# A minibinder on the strand surface of a cyanobacterial L7/L12 domain protein

The surface covered by this 86-residue minibinder is made mostly of β-strands, with aromatic and aliphatic side chains lying beside polar and acidic ones. It belongs to the ribosomal protein L7/L12 C-terminal domain-containing protein of Cyanophyceae. All structures and binding effects described here are computed, not measured.

Target sequence: MAFIYEYCRDCGEEVKVRVGQFVFNKELLWHKSYACPHCKIQSEEDGIGTLPERERQAILAMEGTWSLIVRETGARATVATTILRAAMDLTLAEALKLKKMMPGSVVTGTKAETDRLKQLLASKDLQVSISAVIEP

Starting binder: DNNFVSIGTFILAMLIIIKDLSKDPKNAEAVKLIEEYIKKLEAAKDYGERRRIAINFRDEYREKAGSFTDEARKLLDDLFEMFLGQ

The predicted pose of the binder on its target:
């Protein structure tokens, strides 16, 4: 679980804000929460979809960047491309660029972002995996 | 902590389940149960009340699960495992 430091809305003391991102039933969920150790208030925020950028960067720093690998060609690569286009709200041109990268690494992101795409593709029996990107 | 995320994400997960289960009228009883508990969770005033409601939801589900579809049982089992740890 990643975290950032912010200030308690009630007392102004620095708080450790927990930030999480995960997949439930092929949907990307995120949350932020803290419990102030000084004034004991609890604060929560959550959503579906894209996590705000500062929080997303904290997750990348903790978990690293992840790659979605699609091992398909031909007609099955076209099916994968259609799914990715819808899931990522891509233009046709953007989606066709992803198809050209198949078989191989087509997208990078957080672990949860890539895991969601993997679950969507795997639900159609496509050959897909995710792996952490190791920088040389 | 990783084991239980916010009650707001619990409700979001319940809405995701309703979206999938509503595709098949055989899931109407499960959908009604989930909708009942969303209303209770939204009306709750504090964290302790919300947690009690979530536990009651799991307990009532466990009593009724035999009458649900395999799809409904899988999704609800996954929900309680992820958010309550059992």
């Amino acid at each position: 679980m990643a975290f950032i430091y912010e200030y308690c809305r009630d007392c102004g003391e620095e708080v450790k804000v927990r930030v999480g991102q995960f997949v439930f039933n092929k949907e990307l969920l995120w949350h932020k929460s803290y419990a102030c150790p000084h004034c004991k208030i609890q604060s929560e925020e959550d959503g579906i979809g894209t996590l705000p950028e500062r929080e997303r960067q904290a997750i990348l720093a903790m978990e690293g960047t992840w790659s979605l690998i699609v091992r398909e060609t031909g007609a099955r690569a076209t099916v994968a491309t259609t799914i990715l286009r819808a899931a990522m709200d891509l233009t046709l041109a953007e989606a066709l660029k992803l198809k050209k990268m198949m078989p191989g690494s087509v997208v990078t992101g957080t672990k949860a972002e890539t895991d969601r795409l993997k679950q969507l593709l795997a639900s159609k029996d496509l050959q897909v995996s995710i792996s952490a990107v190791i920088e040389p | 902590d990783n084991n239980f995320v916010s009650i707001g994400t619990f409700i979001l997960a319940m809405l995701i389940i309703i979206k999938d289960l509503s595709k098949d009228p055989k899931n109407a009883e499960a959908v009604k149960l989930i909708e009942e508990y969303i209303k209770k969770l939204e009306a709750a005033k504090d964290y302790g009340e919300r947690r009690r409601i979530a536990i009651n939801f799991r307990d009532e589900y466990r009593e009724k699960a035999g009458s649900f579809t395999d799809e409904a049982r899988k999704l609800l089992d996954d929900l309680f495992e992820m958010f309550l740890g059992q």

In the starting model, binder helix 1 lies across target F24, N25, E27, L29, H31 and D46 to I48. Helix 4 meets target F22, F24 and N25, and the binder's N-terminal loop reaches target M1, F22, H31 and D46. All mutations are in the binder. Each mutant is built on and compared with the current lead, initially the starting design.

## Helices 1 and 4 against the strands

A13I and D78L alter two neighbors of target F24: A13 in helix 1 packs against it, and D78 in helix 4 grazes it. Swapped into the current lead, the pair is predicted to impair binding severely. No reliable pose emerges, so there are no contacts to explain the loss or assign it to either mutation.

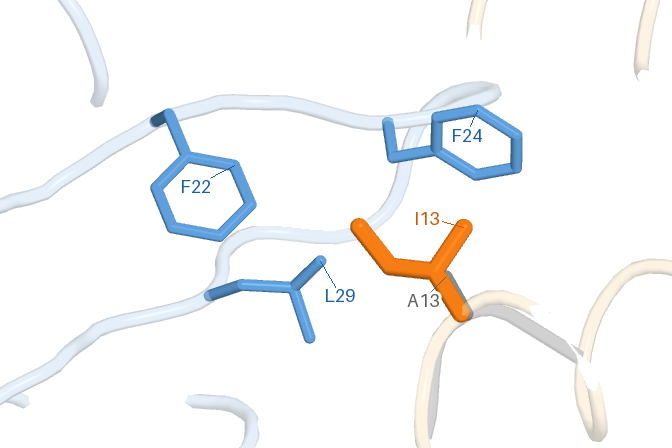
A13I is shown near target F22, F24 and L29, with the old side chain gray, the new one orange and target residues blue. Dashes in these pictures mark polar contacts in a single prediction; a bond that most other predictions lack is treated as absent in the text.

D1I and D78Y replace aspartates that lightly touch target M1 and F24, respectively. This mutant shows a loss in predicted affinity. Y78 packs against target F24 and hydrogen-bonds to the backbone of target V23, while I1 has no stable partner and binder N2 leaves target M1. The added contacts evidently do not guarantee a gain.

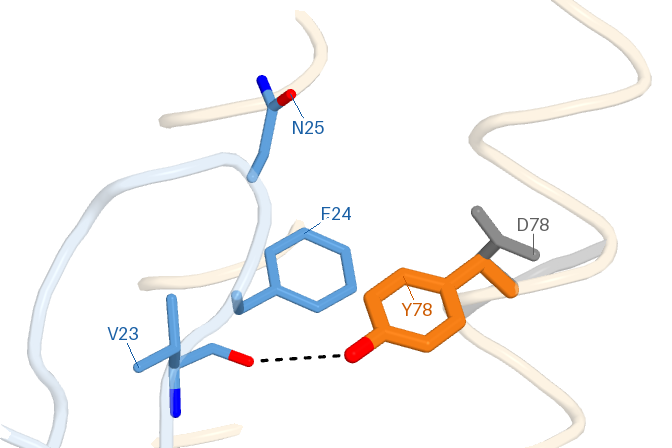
D78Y is shown with target V23, F24 and N25.

D1T, I16V and Y47E change the terminal residue near target M1, a helix 1 residue resting on target N25, E27 and L29, and a helix 3 residue with no lasting target contact. Relative to the current lead, the set is likely detrimental to binding. V16 no longer reaches target L29, and T1 and E47 make no stable contact. Shortening I16 may weaken hydrophobic packing, although that change is not isolated.

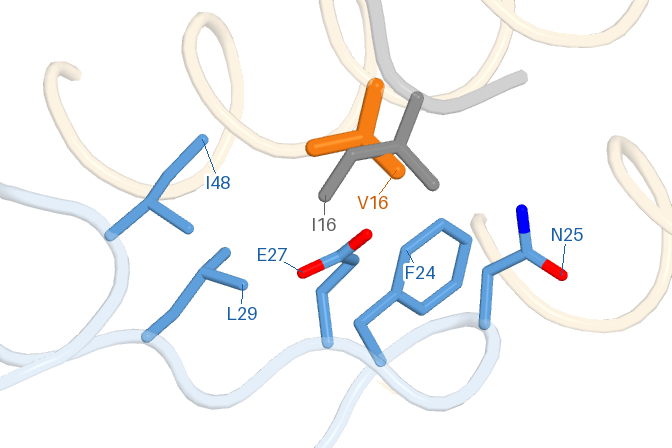
I16V is shown with target F24, N25, E27, L29 and I48.

L12V and I17L both lie in helix 1, where L12 spans target L29, D46, G47 and I48, and I17 meets target F24. Benchmarked against the current lead, the mutant ranks lower for predicted binding. L17 still contacts target F24, but V12 retains only target L29 and I48. Valine's shorter reach is a plausible cause.

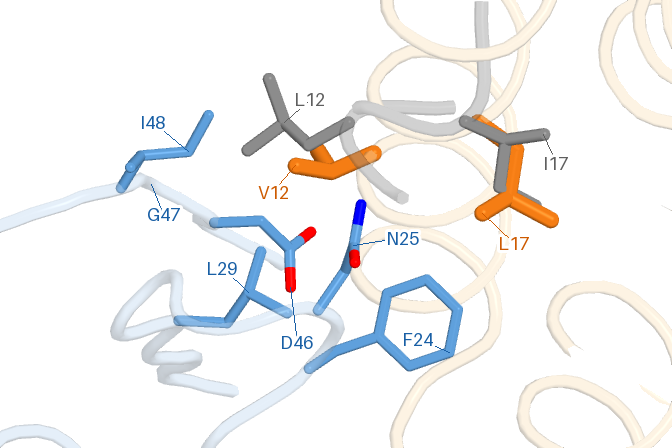
L12V and I17L are shown with target F24, L29, D46, G47 and I48.

L12F, I16A and D78E enlarge the leucine over target L29 and D46 to I48, trim the isoleucine over target N25, E27 and L29, and lengthen the acid near target F24. The resulting complex is likely far looser than with the current lead. The binder cannot be placed with confidence, perhaps because two neighboring hydrophobic contacts are reshaped at once.

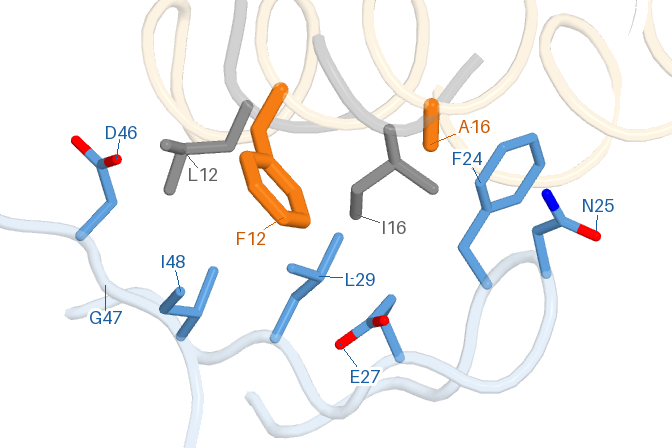
L12F and I16A are shown with target N25, E27, L29, D46 and I48.

A13M lengthens the side chain on target F24, and I16E puts an acid at the position touching target N25, E27 and L29. For binding, the pair is predicted to be very harmful. The model settles on no dependable arrangement. Glutamate would be expected to suit neither the nonpolar target L29 nor the like-charged E27, but the two mutations are not separated here.

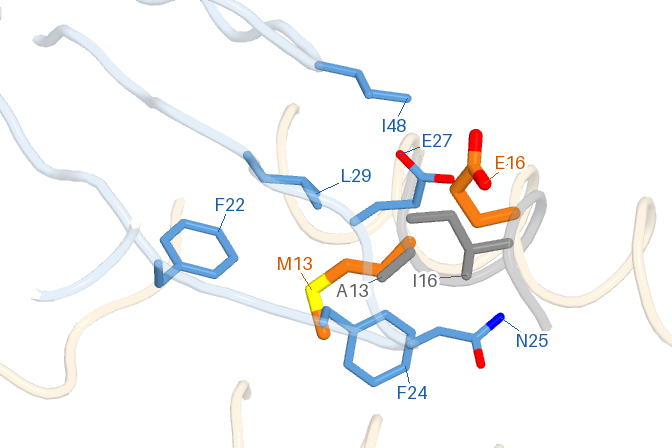
I16E and A13M are shown with target F22, F24, N25, E27 and L29.

## The hydrophobic patch and its polar borders

T9N changes a residue early in helix 1 that rests against target H31 and D46. Introduced into the current lead, it leaves predicted binding about the same and is not retained. N9 packs against target F22, L29 and D46 and hydrogen-bonds to the backbone of target W30. An amide suits exposed backbone groups, though the new bond may only repay the cost of removing water from it.

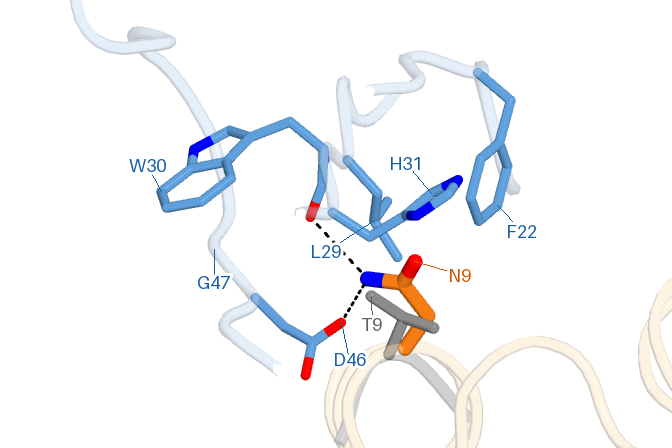
T9N is shown with target F22, L29, W30, H31 and D46.

Y47S removes a helix 3 ring that has no persistent contact with the target. This mutant shows essentially no change in computed affinity, and the starting design remains the current lead. S47 also lacks a partner, consistent with a position outside the interface.

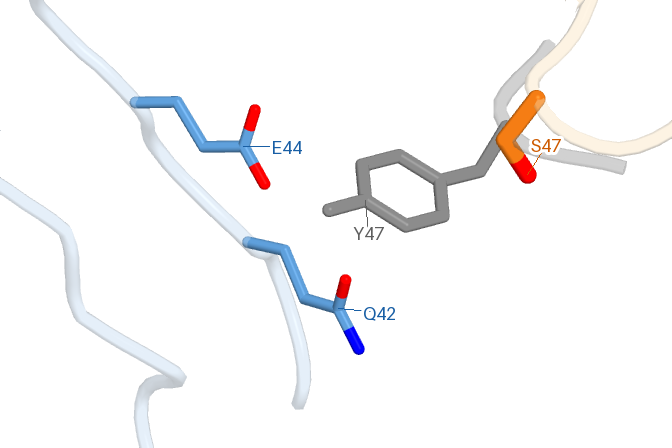
Y47S is shown with target Q42 and E44.

I7M, L12E and A13M alter helix 1 where it skims target E44, covers target L29 and D46 to I48, and meets target F24, respectively. The combination is likely highly detrimental to binding relative to the current lead. No trustworthy pose results. A reasonable suspect is E12, which would bring negative charge into a largely nonpolar site beside target D46.

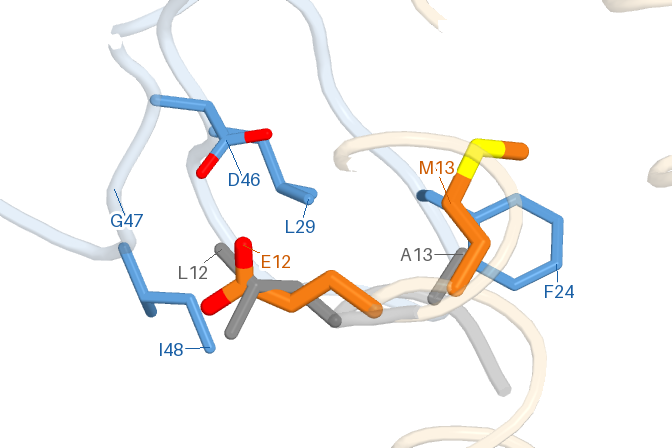
L12E and A13M are shown with target F24, L29, D46, G47 and I48.

L12F replaces the leucine over target L29 and D46 to I48, while A13L and L79I change residues that meet target F24 from helices 1 and 4. Against the current lead, this mutant ranks lower for modelled binding. L13 and I79 stay on target F24, but F12 loses target L29 and I48, and binder I16 loses target N25 and E27. The larger side chains may displace helix 1, at a cost that new hydrogen bonds from binder S6 and T9 do not recover.

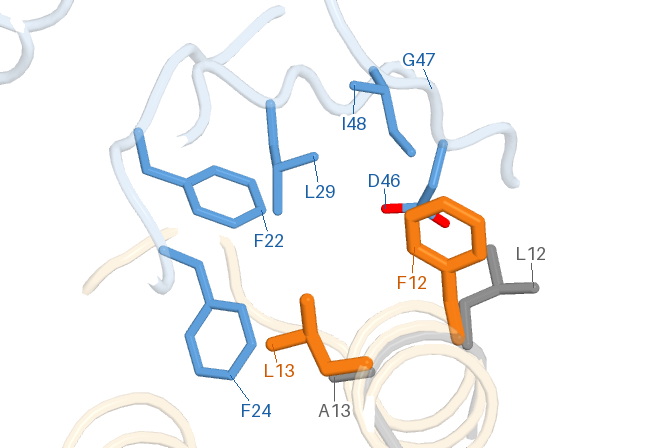
L12F and A13L are shown with target F24, L29, D46, G47 and I48, with the old binder laid onto the new pose.

L79G removes a helix 4 side chain that leans on target F24. The complex is likely about as tight as with the current lead, and the mutation is not kept. G79 hardly reaches target F24, but binder I16 now packs against that ring, which may compensate.

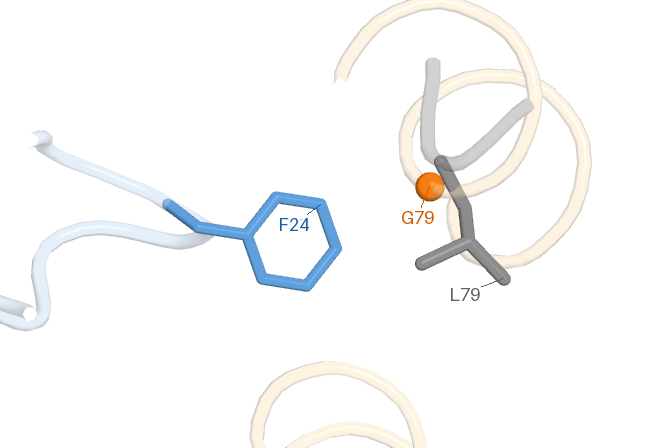
L79G is shown with target F24.

I16R puts a charge at the position touching target N25, E27 and L29, and D20L removes a helix 1 carboxylate that hydrogen-bonds to target N25. For binding, the pair is expected to be strongly harmful. The binder has no well-defined position on the target. Giving up a compact nonpolar contact and a hydrogen bond together could account for this, but their shares are unknown.

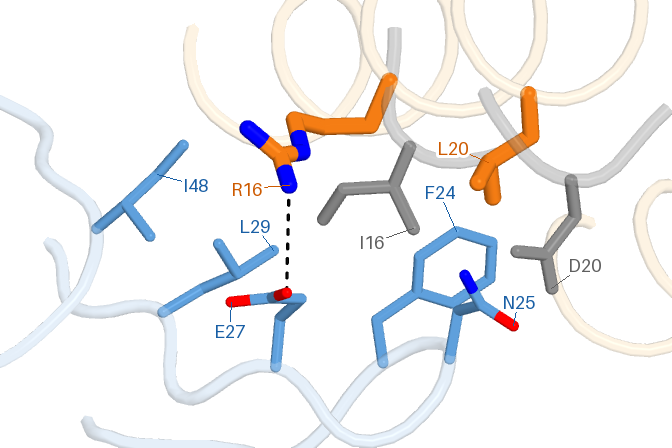
I16R and D20L are shown with target F24, N25, E27 and L29.

## The N-terminal loop and the helical contacts

N3H changes a loop residue that has no regular partner on the target. Swapped into the current lead, it boosts predicted binding and is carried forward. H3 makes no stable contact either, and binder N2 loses its packing against target M1, so the contacts do not explain the gain.

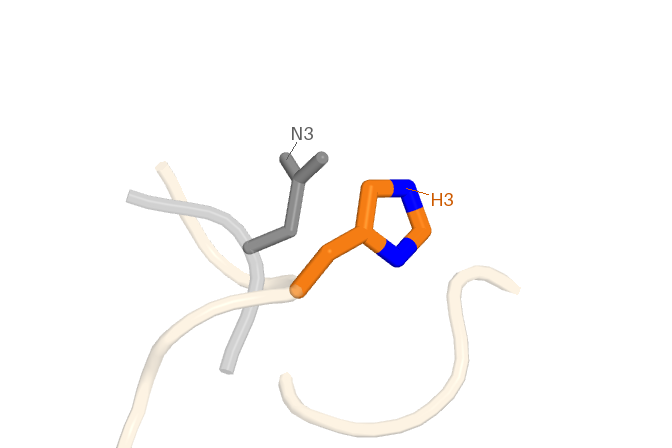
N3H is shown with no target residue close enough to be drawn.

S6T, T9N and A13M extend from the loop into helix 1. In the current lead, S6 rests on target E44, T9 on target F22 and D46, and A13 on target F24. The triple mutant shows a gain in predicted affinity and becomes the current lead. T6 contacts target H31 and E44, N9 hydrogen-bonds to target H31 and the W30 backbone, and M13 spans target F22 and F24. Binder F4 and I16 gain packing against target M1 and F24, respectively, while binder F83 leaves target F22.

Flexible methionine may adapt well to the two rings, but no single mutation can be credited. Its acceptance here suggests that the earlier A13M mutants suffer mainly from their glutamates at binder positions 12 and 16.

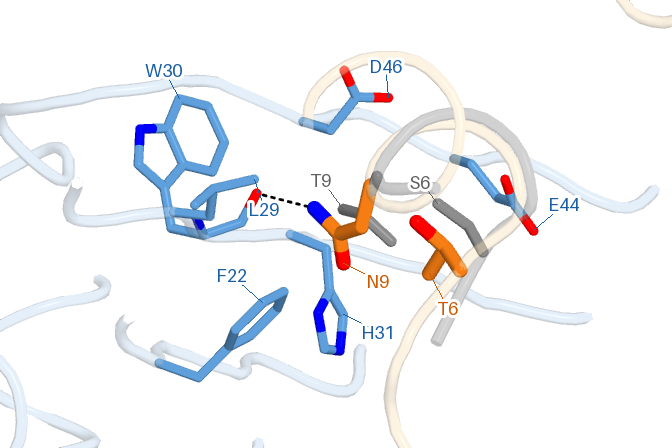
T9N and S6T are shown with target F22, W30, H31, E44 and D46.

I7M changes the helix 1 residue that brushes target E44, and K74R a helix 4 residue with no sustained target contact. Relative to the current lead, the pair is likely beneficial for binding, and both mutations are kept. M7 still only brushes target E44, R74 finds no partner, and binder N9 loses its hydrogen bond to target H31. These contacts offer no clear reason for the improvement.

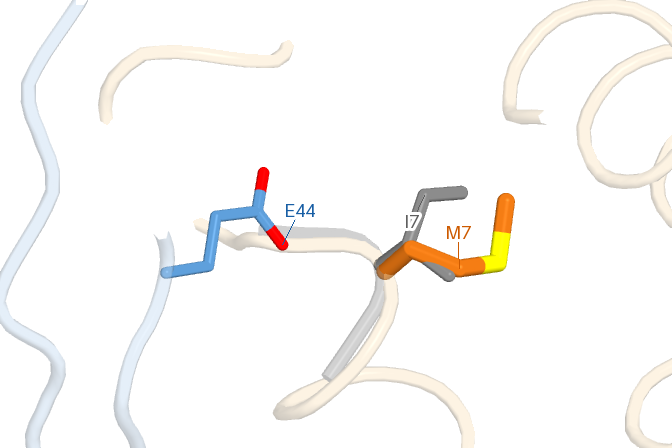
I7M is shown with target E44.

F4Y adds a hydroxyl to a loop residue that packs against target M1 and hydrogen-bonds through its backbone to target H31. Benchmarked against the current lead, the mutant ranks about equally for predicted binding and is not adopted. Y4 packs against target M1 and H31, and binder N9 regains its hydrogen bond to target H31. Either aromatic ring appears to serve.

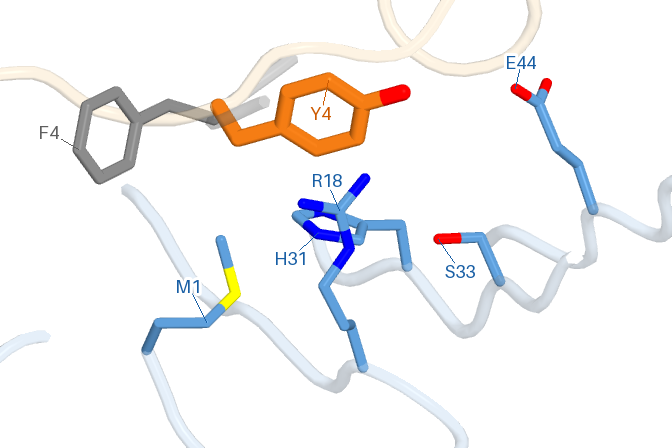
F4Y is shown with target M1, R18, H31, S33 and E44.

M7F replaces the methionine at the fringe of target E44, and N9I replaces the asparagine that contacts target F22 and H31 and bonds to the W30 backbone. The complex is likely much looser than with the current lead. I9 packs against target F22, L29 and D46 without that hydrogen bond, F7 has no stable contact, and binder V5 leaves target F22. Since threonine and asparagine are both tolerated at position 9, lost polarity may matter, though F7 could also contribute.

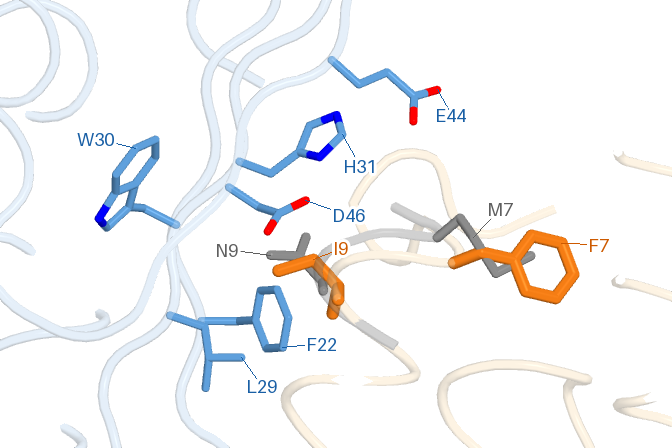
N9I and M7F are shown with target F22, L29, W30, H31, E44 and D46.

D78E lengthens a helix 4 acid that, in the current lead, packs against target F24. For binding, it is predicted to be inconsequential, and it is not retained. E78 keeps the same contact, suggesting that this edge accommodates either length.

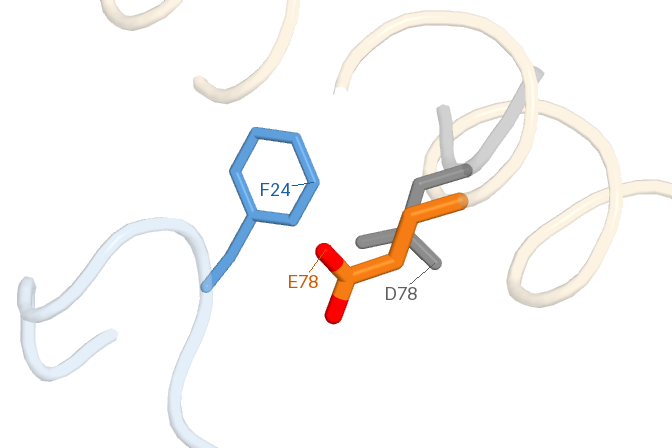
D78E is shown with target F24.

## The assembled interface

The best design overall carries N3H, S6T, I7M, T9N, A13M and K74R. Its predicted binding is far better than that of the starting design, and its interface is modelled with confidence.

Final binder: DNHFVTMGNFILMMLIIIKDLSKDPKNAEAVKLIEEYIKKLEAAKDYGERRRIAINFRDEYREKAGSFTDEARRLLDDLFEMFLGQ

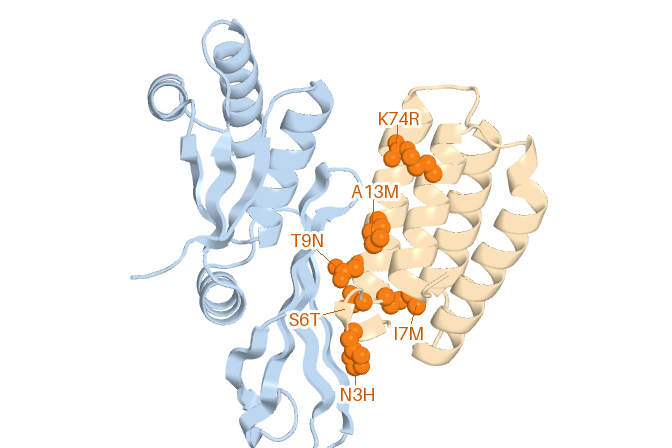
The final complex is shown with the target pale blue, the binder pale orange and the side chains that differ from the start as orange spheres.

The predictions favor a nonpolar face on helix 1, with leucine at position 12 over target L29 and D46 to I48, and isoleucine at position 16 reaching target F24, L29 and I48. Binder M13 and M82 cover target F22 and F24, supported by binder I17 on the latter ring. Polar groups flank this face, with binder N9 bonding to the target W30 backbone and binder D20 to target N25. In the loop, the favored design has an aromatic residue at position 4 against target M1, valine at 5 against target F22, and threonine at 6 against target H31 and E44. Binder H3 and the M7/R74 pair are also favored, without an evident structural reason.

The models argue against charged or shortened side chains at binder positions 12 and 16, phenylalanine at 12 and isoleucine at 9, although each warning comes from mutants with several changes. Binder positions 47, 78 and 79 appear more permissive, tolerating serine, glutamate and glycine, respectively, with little change in predicted binding.